Editing an antibody Fv against a Leptospira meyeri thioredoxin family protein

The target, a thioredoxin family protein from Leptospira meyeri: MGIAKDSNRKLIVVFGADWCPDCRALDGIFREPELKALLKENFILFKVDVGRFDKNLSLNEKLGDPIHNGIPALVVIEPTGKILTSTKGGEFSNASKMTKEQVLEYLYRL

The starting Fv (each chain numbered sequentially, with H: for heavy, L: for light and no prefix for the target): VH: QVQLVQSGAEVKKPGSSVKVSCKASGGSFSDYDYSWVRQAPGQGLEWMGGIDLRRDKTNYAQKFQGRVTITADESTSTAYMELSSLRSEDTAVYYCARSNEDNYYPFLLAIWGQGTMVTVSS VL: DIQMTQSPSTLSASVGDRVTITCRASQSTYNLLAWYQQKPGKAPKLLIYKVSNLQSGVPSRFSGSGSGTEFTLTISSLQPDDFATYYCQQYGVKPYTFGGGTKVEIK

Backbone model:
């Protein structure tokens, strides 16, 4: 949280779990060269494990319950600490069916 | 093709215990979750509990806590459910069910056994 | 425990009808919601998982929708083979509770 404020980069908090196929799909997209470079230059990425919906639930609630409609879920926080956006509507819950271009488009709008 | 084969029907007296087996064929037994679901005659489905073999964790619905024990024997690829202090209300078909292989979701009931009728009567 | 309320409890329809069954959760299921079909004397069969994903081998006339706490199973054109009882189940929060069931009777 404080690291993003110091570096003047936005923080992306990613809620997910190791068992989750869509979480692994999003991870794979984030590791592609273009996305990896964009993320490294513009954001601080922080992953939160929710386990079987039994871990880190207090942080999830504090950030507005982004996992409400499934995982993976993202919360984007400005360097000031203000929440910019959340994927609470389940926008990435079917990430296994999303393209690199769709994820890039989302990131460019931030 | 994975199959779950359950032990045969049982008739029990009130106050006794029953242990139902669920033998899995095919695949790796220890990579999946196994649940037990019961259905009283003419009634709906009720999740009793399950075992996560990857994490060696057992979970029970509060209603059955203290009366149900779920175990597994990896050497025989068999899951077990034991229900103690039987009452007439425990008369039901007891099903075991397993999580999916190709697209794993914890405790999703993808593959079902044939069911075991347990009758509790004096 | 999450309460799963299914409606209607019984439904009568003709072959070819569009059938809709609803399921309401008392709180978020994190969209881990499944639908099962059960025919008399047989074990339940998984139809749909994670709200809208069709299980392999299930006819495409079955579909699922919804999010949050309200979910729907739709049969686009009812067939004679669809006479059964249907159950929703959430598997996001222990214990993994079922709805009360919907018996579909074909006229």
């Amino acid at each position: 949280m404080g690291i993003a404020k110091d570096s003047n980069r936005k923080l992306i908090v990613v809620f997910g779990a190791d068992w989750c196929p869509d979480c692994r799909a999003l991870d794979g997209i984030f590791r592609e060269p273009e996305l990896k470079a964009l993320l490294k230059e513009n954001f601080i990425l922080f992953k939160v494990d929710v386990g079987r919906f039994d871990k880190n639930l207090s942080l999830n609630e504090k950030l507005g319950d982004p996992i409400h409609n499934g995982i993976p879920a993202l919360v984007v926080i400005e360097p000031t600490g203000k929440i910019l956006t959340s994927t609470k509507g389940g926008e990435f819950s079917n990430a296994s069916k999303m393209t690199k271009e769709q994820v890039l488009e989302y990131l460019y709008r931030l | 093709q994975v199959q779950l084969v359950q032990s045969g029907a049982e008739v029990k007296k009130p106050g006794s215990s029953v242990k139902v087996s669920c033998k899995a064929s095919g695949g790796s037994f220890s990579d999946y979750d196994y649940s037990w679901v019961r259905q009283a005659p003419g009634q709906g489905l009720e999740w009793m509990g399950g075992i996560d073999l990857r994490r060696d964790k057992t979970n029970y619905a509060q209603k059955f806590q203290g009366r149900v024990t779920i175990t597994a024997d990896e050497s025989t690829s068999t899951a077990y459910m034991e229900l103690s202090s039987l009452r007439s209300e425990d008369t039901a078909v007891y099903y075991c069910a397993r999580s999916n292989e190709d697209n794993y979701y914890p405790f999703l009931l993808a593959i079902w056994g044939q069911g075991t009728m347990v009758t509790v009567s004096s | 425990d999450i309460q799963m309320t299914q409606s209607p409890s019984t439904l009568s329809a003709s072959v070819g009808d569009r059938v809709t069954i609803t399921c309401r959760a008392s709180q978020s299921t994190y969209n881990l919601l499944a639908w099962y079909q059960q025919k008399p004397g047989k074990a339940p069969k998984l139809l749909i998982y994670k709200v809208s994903n069709l299980q392999s081998g299930v006819p495409s006339r079955f579909s699922g929708s919804g999010s949050g706490t309200e979910f729907t199973l739709t049969i686009s054109s009812l067939q004679p083979d669809d006479f059964a009882t249907y159950y929703c189940q959430q598997y996001g929060v222990k214990p993994y509770t079922f709805g009360g069931g919907t018996k579909v009777e074909i006229k």

All structures and binding effects here come from computed models of the complex, and none has been measured.

Step 1. H:R55, in CDR-H2, rests against the target's R52, bringing two positive charges close together. True or false: H:R55K weakens binding. Prediction: false, binding barely shifts. The lysine finds no lasting contact, so the loss of packing may be offset by relief from repulsion. L:S28 also stops resting against H68. The edit is not kept.

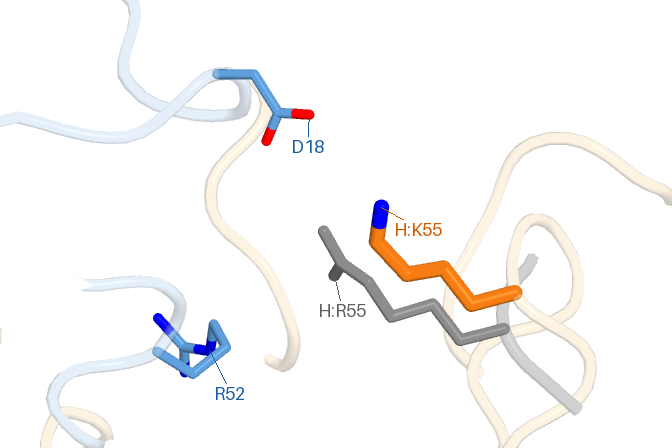
H:R55K near D18 and R52, with the old side chain gray, the new one orange and target residues blue. Each close-up shows one of several predicted models, with close polar atoms joined by dashes; only those that persist from model to model count as bonds in the text.

Step 2. H:Y105, in CDR-H3, lies against the target's W19 and P21. Following H:Y105T, how does binding compare with that of the best design so far? Prediction: it is far worse. The variant cannot be placed on the target with confidence, so its contacts are unknown. A small, branched threonine probably cannot cover the nonpolar surface that the ring reaches. The tyrosine stays.

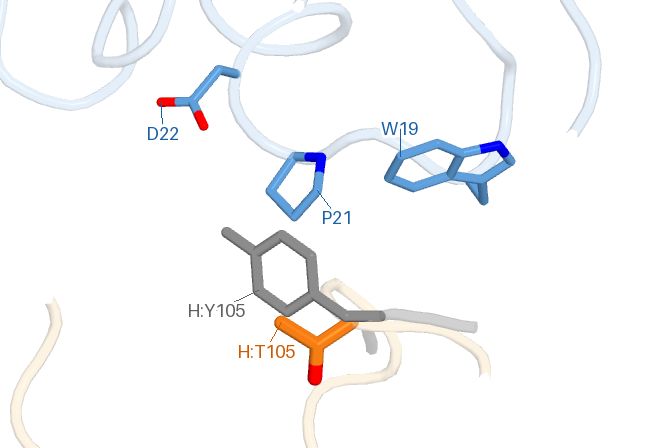
H:Y105T overlaid on the earlier pose, with target residues W19, P21 and D22.

Step 3. L:Y30, in CDR-L1, sits against the target's F53 and I67, while L:G92, in CDR-L3, only grazes R52 and F53. Will the target be bound less tightly after L:Y30L and L:G92L together? Prediction: yes, much less tightly. No reliable bound arrangement emerges. Leucine may lack the tyrosine's reach, or may crowd the space beside the glycine, but the two effects cannot be separated here. Both edits are dropped.

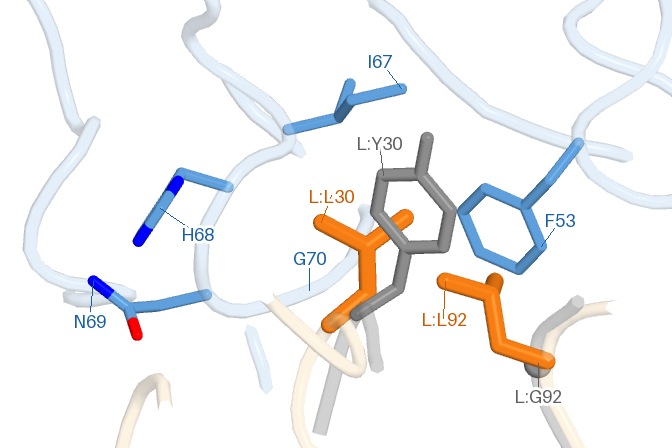
L:Y30L and L:G92L overlaid on the earlier pose, with target residues F53 and I67 to G70.

Step 4. L:Y30R replaces the ring that meets F53 and I67 with a long, positive side chain. Does it improve binding? Prediction: no, binding stays about the same. Arginine keeps the contact with F53 but loses I67. Its long stem and flat guanidinium group can plausibly stand in for a ring against phenylalanine. The edit is not carried forward.

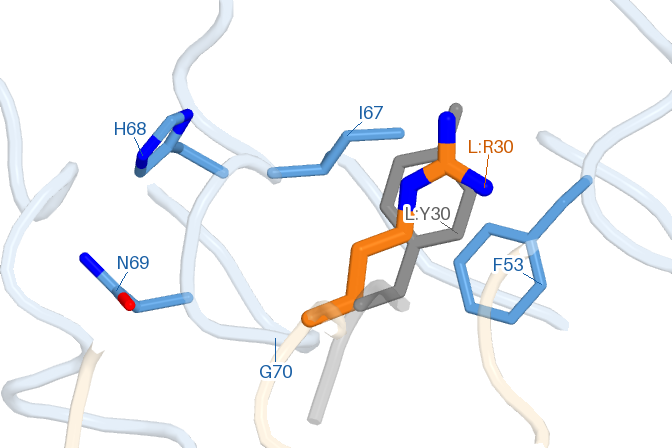
L:Y30R with target residues F53 and I67 to G70.

Step 5. L:N31, in CDR-L1, leans on the target's N69 and hydrogen bonds to its backbone. True or false: L:N31Q makes the Fv a weaker binder. Prediction: false, there is little change. The longer amide touches both N69 and G70 but loses the hydrogen bond, which looks like an even trade. The starting design remains the best design so far.

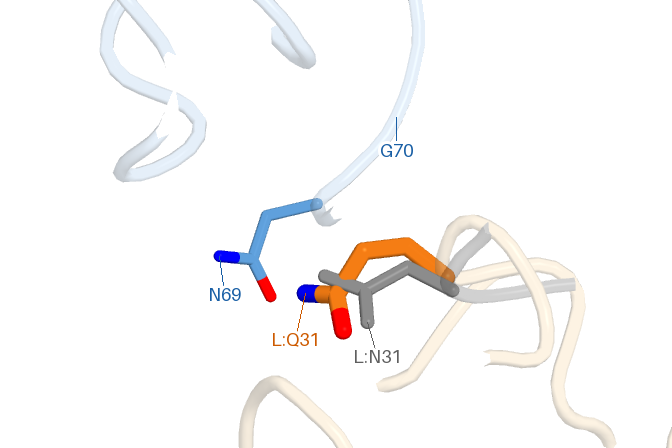
L:N31Q beside the target's N69 and G70.

Step 6. L:N31G removes the side chain that bonds to the N69 backbone, and L:S52D puts an acid in CDR-L2, where serine has no consistent target contact. Following both edits, how does the Fv compare with the best design so far? Prediction: it binds better. The glycine only brushes H68, N69 and G70, while L:D52 and its neighbour L:N53 each gain a hydrogen bond to N94. Extra room beside the target loop, the new bonds, or both could be responsible; this step alone cannot say. Both edits are carried forward.

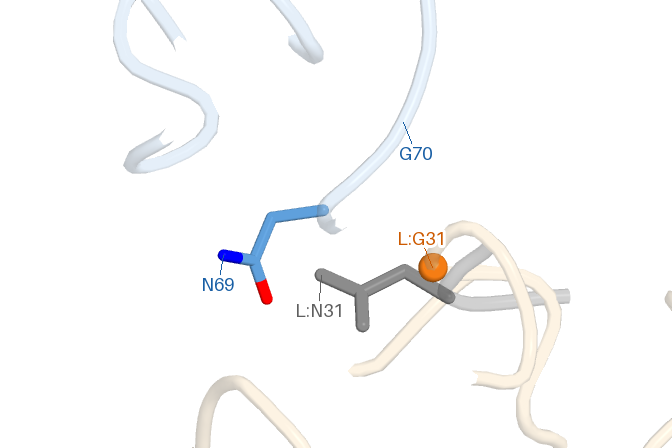
L:N31G beside the target's N69 and G70.

Step 7. L:S28, in CDR-L1, touches the target's H68 and hydrogen bonds to its backbone. Will the target be held less tightly after L:S28R? Prediction: no, more tightly. Arginine gives up that hydrogen bond but forms salt bridges with E61 and D65, and lies along D65 and H68. The backbone of L:Y30 also gains a hydrogen bond to the backbone of H68. The likely benefit is a positive charge that reaches an acidic patch too distant for serine. The edit is kept.

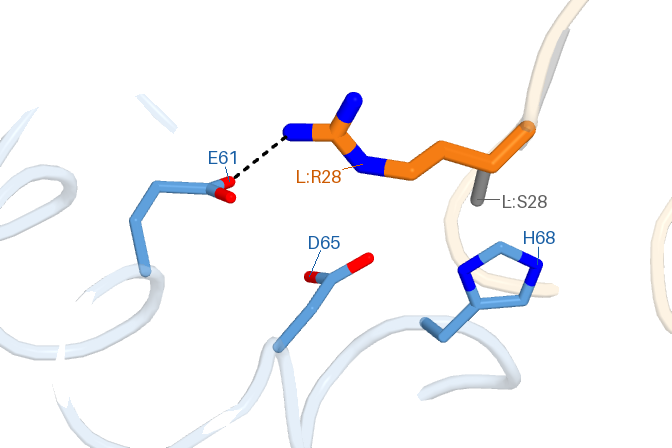
L:S28R with target residues E61, D65 and H68.

Step 8. In CDR-H3, H:N103 makes glancing contact with P21, while H:Y104 rests on W19 and hydrogen bonds to the target's R52. Do H:N103F and H:Y104R together make the Fv bind better? Prediction: no, it binds worse. The phenylalanine still only skims P21, and the arginine hardly reaches W19 and loses the bond to R52. A new salt bridge from H:D33 to R52 does not make up the difference. Losing the tyrosine's contacts is a plausible cause, though neither edit is tested alone. Neither is kept.

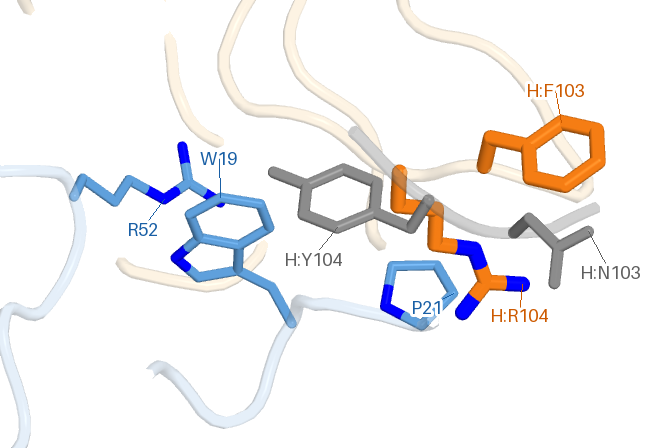
H:N103F and H:Y104R with target residues W19, P21 and R52.

Step 9. L:G31 lightly touches H68, N69 and G70, and L:G31N restores the original asparagine while leaving L:D52 in place. True or false: this weakens binding. Prediction: true, binding becomes weaker. Asparagine regains its packing and hydrogen bond with N69, but L:Y30 loses its backbone bonds to H68 and G70. This isolates a benefit of glycine, which probably lets the two backbones approach closely enough to pair. A side-chain hydrogen bond can apparently cost more than it gives. Glycine stays.

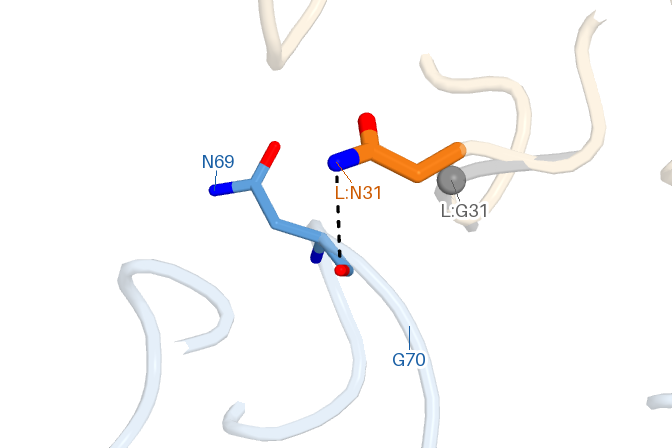
L:G31N beside the target's N69 and G70.

Step 10. L:L32, in CDR-L1, makes a nonpolar contact with the target's F53. Following L:L32Q, how does binding compare with that of the best design so far? Prediction: it is better. Glutamine also lies against F53, and the only other change is that L:R28 no longer packs closely against D65. These contacts do not explain the gain. The edit is carried forward.

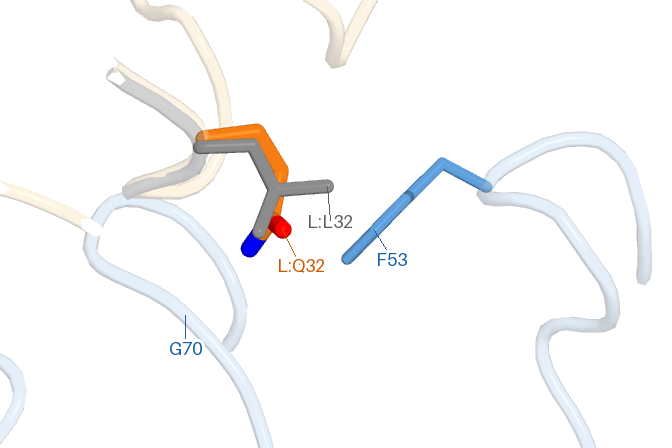
L:L32Q with target residues F53 and G70.

Step 11. H:P106, in CDR-H3, nestles against the target's W19 and R52. Will the target be bound less tightly after H:P106T? Prediction: yes, less tightly. Threonine keeps only W19, and the surrounding contacts rearrange. R52 loses its packing with H:R55 and its hydrogen bond to H:Y104, while gaining a salt bridge with H:D33 and a bond to the H:Y105 backbone. H:Y105 trades P21 for W19. Proline's rigidity may hold the loop in a shape that fits better, and the proline stays.

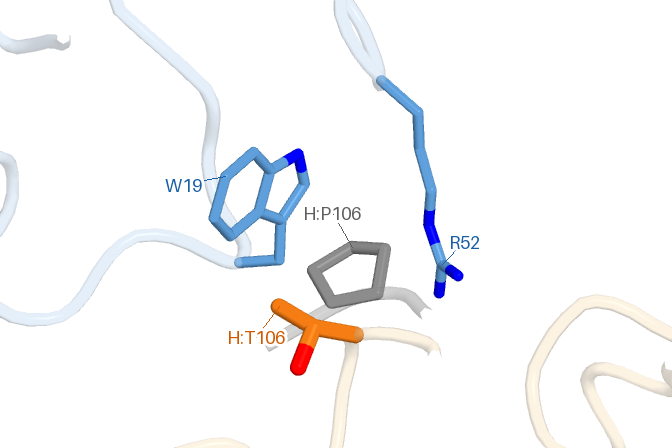
H:P106T with target residues W19 and R52.

Step 12. In the best design so far, L:R28 forms a salt bridge with D65 and rests against H68. Does reversing its charge with L:R28E improve binding? Prediction: no, the Fv binds far worse. The modelled complex is too uncertain to assign contacts. Glutamate would remove the salt bridge and face the acidic E61 and D65, so repulsion is a likely cause. Arginine is retained.

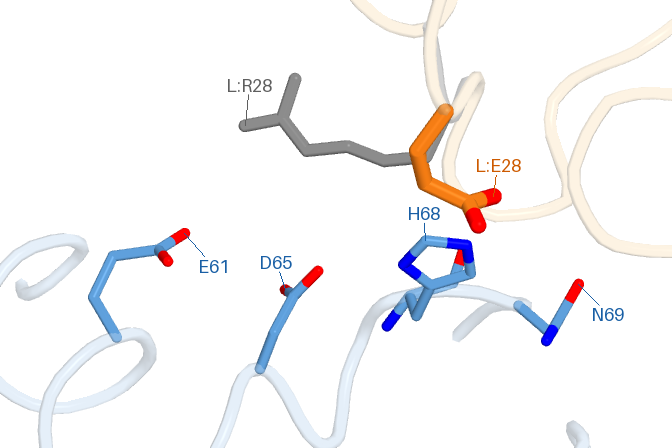
L:R28E overlaid on the earlier pose, with target residues E61, D65, H68 and N69.

Step 13. L:Y30 now covers F53 and I67 with its ring and pairs its backbone with those of H68 and G70. True or false: L:Y30N makes the Fv a weaker binder. Prediction: true, and by a large margin. No dependable placement is found. A short, polar asparagine probably cannot supply the packing against F53 that both tyrosine and arginine offer. The edit is dropped.

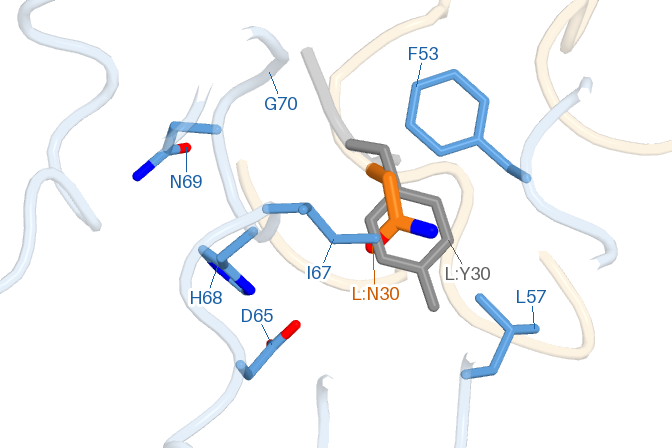
L:Y30N with target residues including F53, I67, H68 and G70.

Step 14. L:G31D adds an acidic side chain where glycine just skirts H68, N69 and G70. Following this edit, how does the Fv compare with the best design so far? Prediction: it binds far worse. Aspartate touches N69, but L:Y30 loses both backbone bonds, as it does with asparagine at L:31. Farther off, H:R55 leaves R52 and H:Y105 gains a hydrogen bond to D22. The side chain probably holds the loops apart, and partly burying a charge may add to the cost. Glycine is retained.

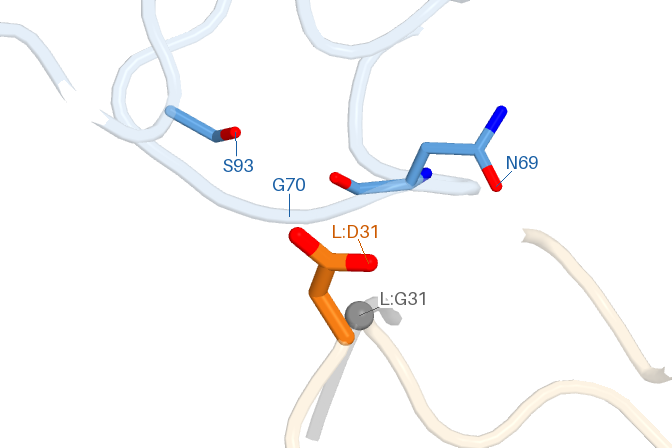
L:G31D with target residues N69, G70 and S93.

Step 15. L:D52 hydrogen bonds to the target's N94. Will the target be held less tightly after L:D52N? Prediction: no, about equally tightly. Asparagine also bonds to N94, which suggests that this contact does not need a negative charge. The design keeps its aspartate.

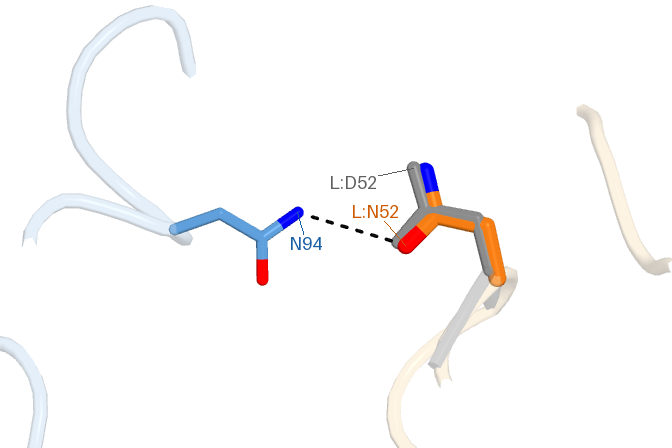
L:D52N beside the target's N94.

Step 16. L:Y30T puts a small, branched residue where tyrosine meets F53 and I67 and bonds through its backbone to H68 and G70. Does binding go up? Prediction: no, it falls sharply. The way this variant would sit on the target is unresolved. Threonine has a hydroxyl, as tyrosine does, but reach and a broad packing surface seem to matter more here. The edit is not kept.

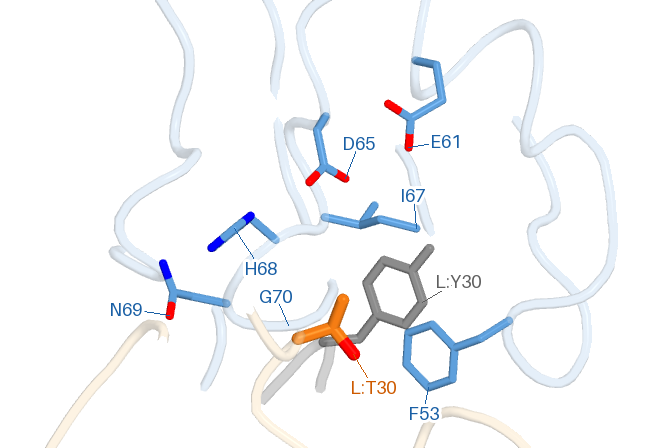
L:Y30T overlaid on the earlier pose, with target residues including F53, I67, H68 and G70.

Step 17. H:R55 still lies against the like-charged R52, and in the best design so far it also forms a salt bridge with the target's D54. True or false: H:R55P weakens binding. Prediction: false, binding hardly moves. Proline makes no persistent contact. As with lysine in step 1, favorable and unfavorable interactions may be disappearing together. Arginine stays.

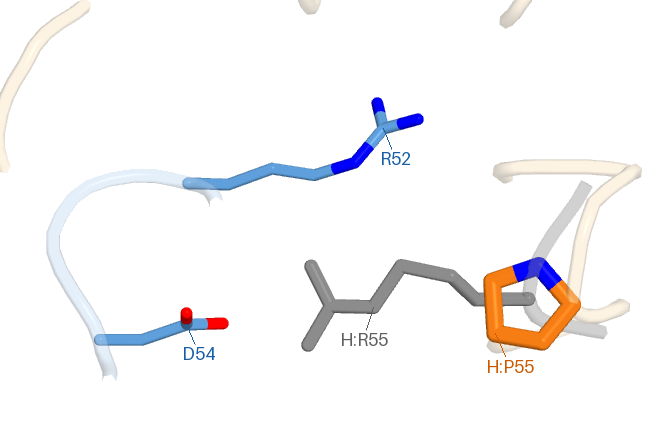
H:R55P with target residues R52 and D54.

Step 18. L:K94, in CDR-L3, only just reaches the target's D54. Following L:K94H, how does the Fv compare with the best design so far? Prediction: it binds comparably. Histidine has no regular contact with the target, and the lysine's marginal one probably contributes little. The edit is not carried forward.

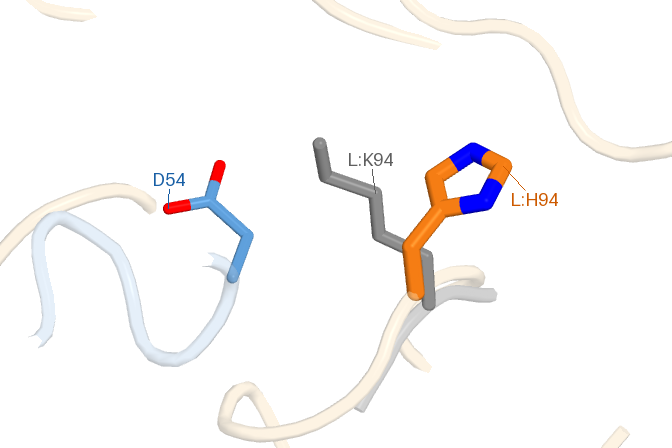
L:K94H near the target's D54.

The best design overall is the one from step 10. It carries L:S28R, L:N31G, L:L32Q and L:S52D, has a confidently modelled interface, and is predicted to bind far better than the starting Fv.

Its sequence: VH: QVQLVQSGAEVKKPGSSVKVSCKASGGSFSDYDYSWVRQAPGQGLEWMGGIDLRRDKTNYAQKFQGRVTITADESTSTAYMELSSLRSEDTAVYYCARSNEDNYYPFLLAIWGQGTMVTVSS VL: DIQMTQSPSTLSASVGDRVTITCRASQRTYGQLAWYQQKPGKAPKLLIYKVDNLQSGVPSRFSGSGSGTEFTLTISSLQPDDFATYYCQQYGVKPYTFGGGTKVEIK

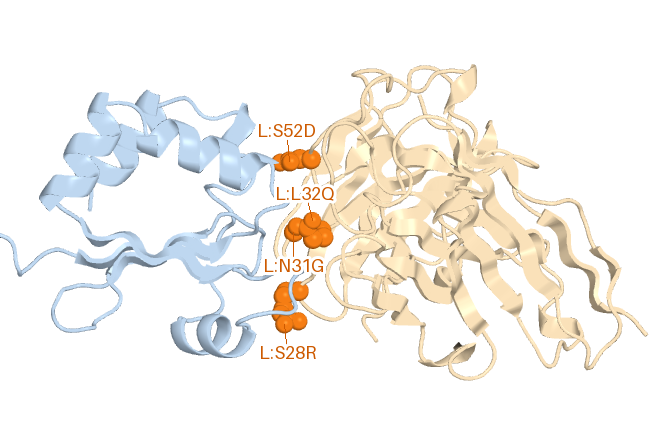
The final complex, with the target pale blue, the binder pale orange and side chains that differ from the start as orange spheres.

For this target, the predictions favor a CDR-L1 that fits closely along the loop from D65 to G70. That means a long, positive side chain at L:28 facing the acidic patch, and a large one at L:30 against F53, where tyrosine serves and arginine does about as well in the starting design. They favor glycine at L:31, apparently so that the backbones can pair, and glutamine over leucine at L:32, for reasons the contacts leave open.

In CDR-L2, aspartate and asparagine at L:52 are comparable hydrogen-bond partners for N94, although their advantage over serine is never isolated. In CDR-H3, the predictions favor keeping the rings of H:Y104, H:Y105 and H:P106 against W19, P21 and R52, with the evidence for H:Y104 coming from a paired edit. The modelled interface also includes salt bridges from L:K50 to D22 and from H:D52 to R52, which no edit tests. H:55 and L:94 tolerate the replacements tried but gain nothing from them.

The predictions argue against an acid at L:28, a short polar residue at L:30, asparagine or especially aspartate in place of glycine at L:31, and threonine at H:105 or H:106.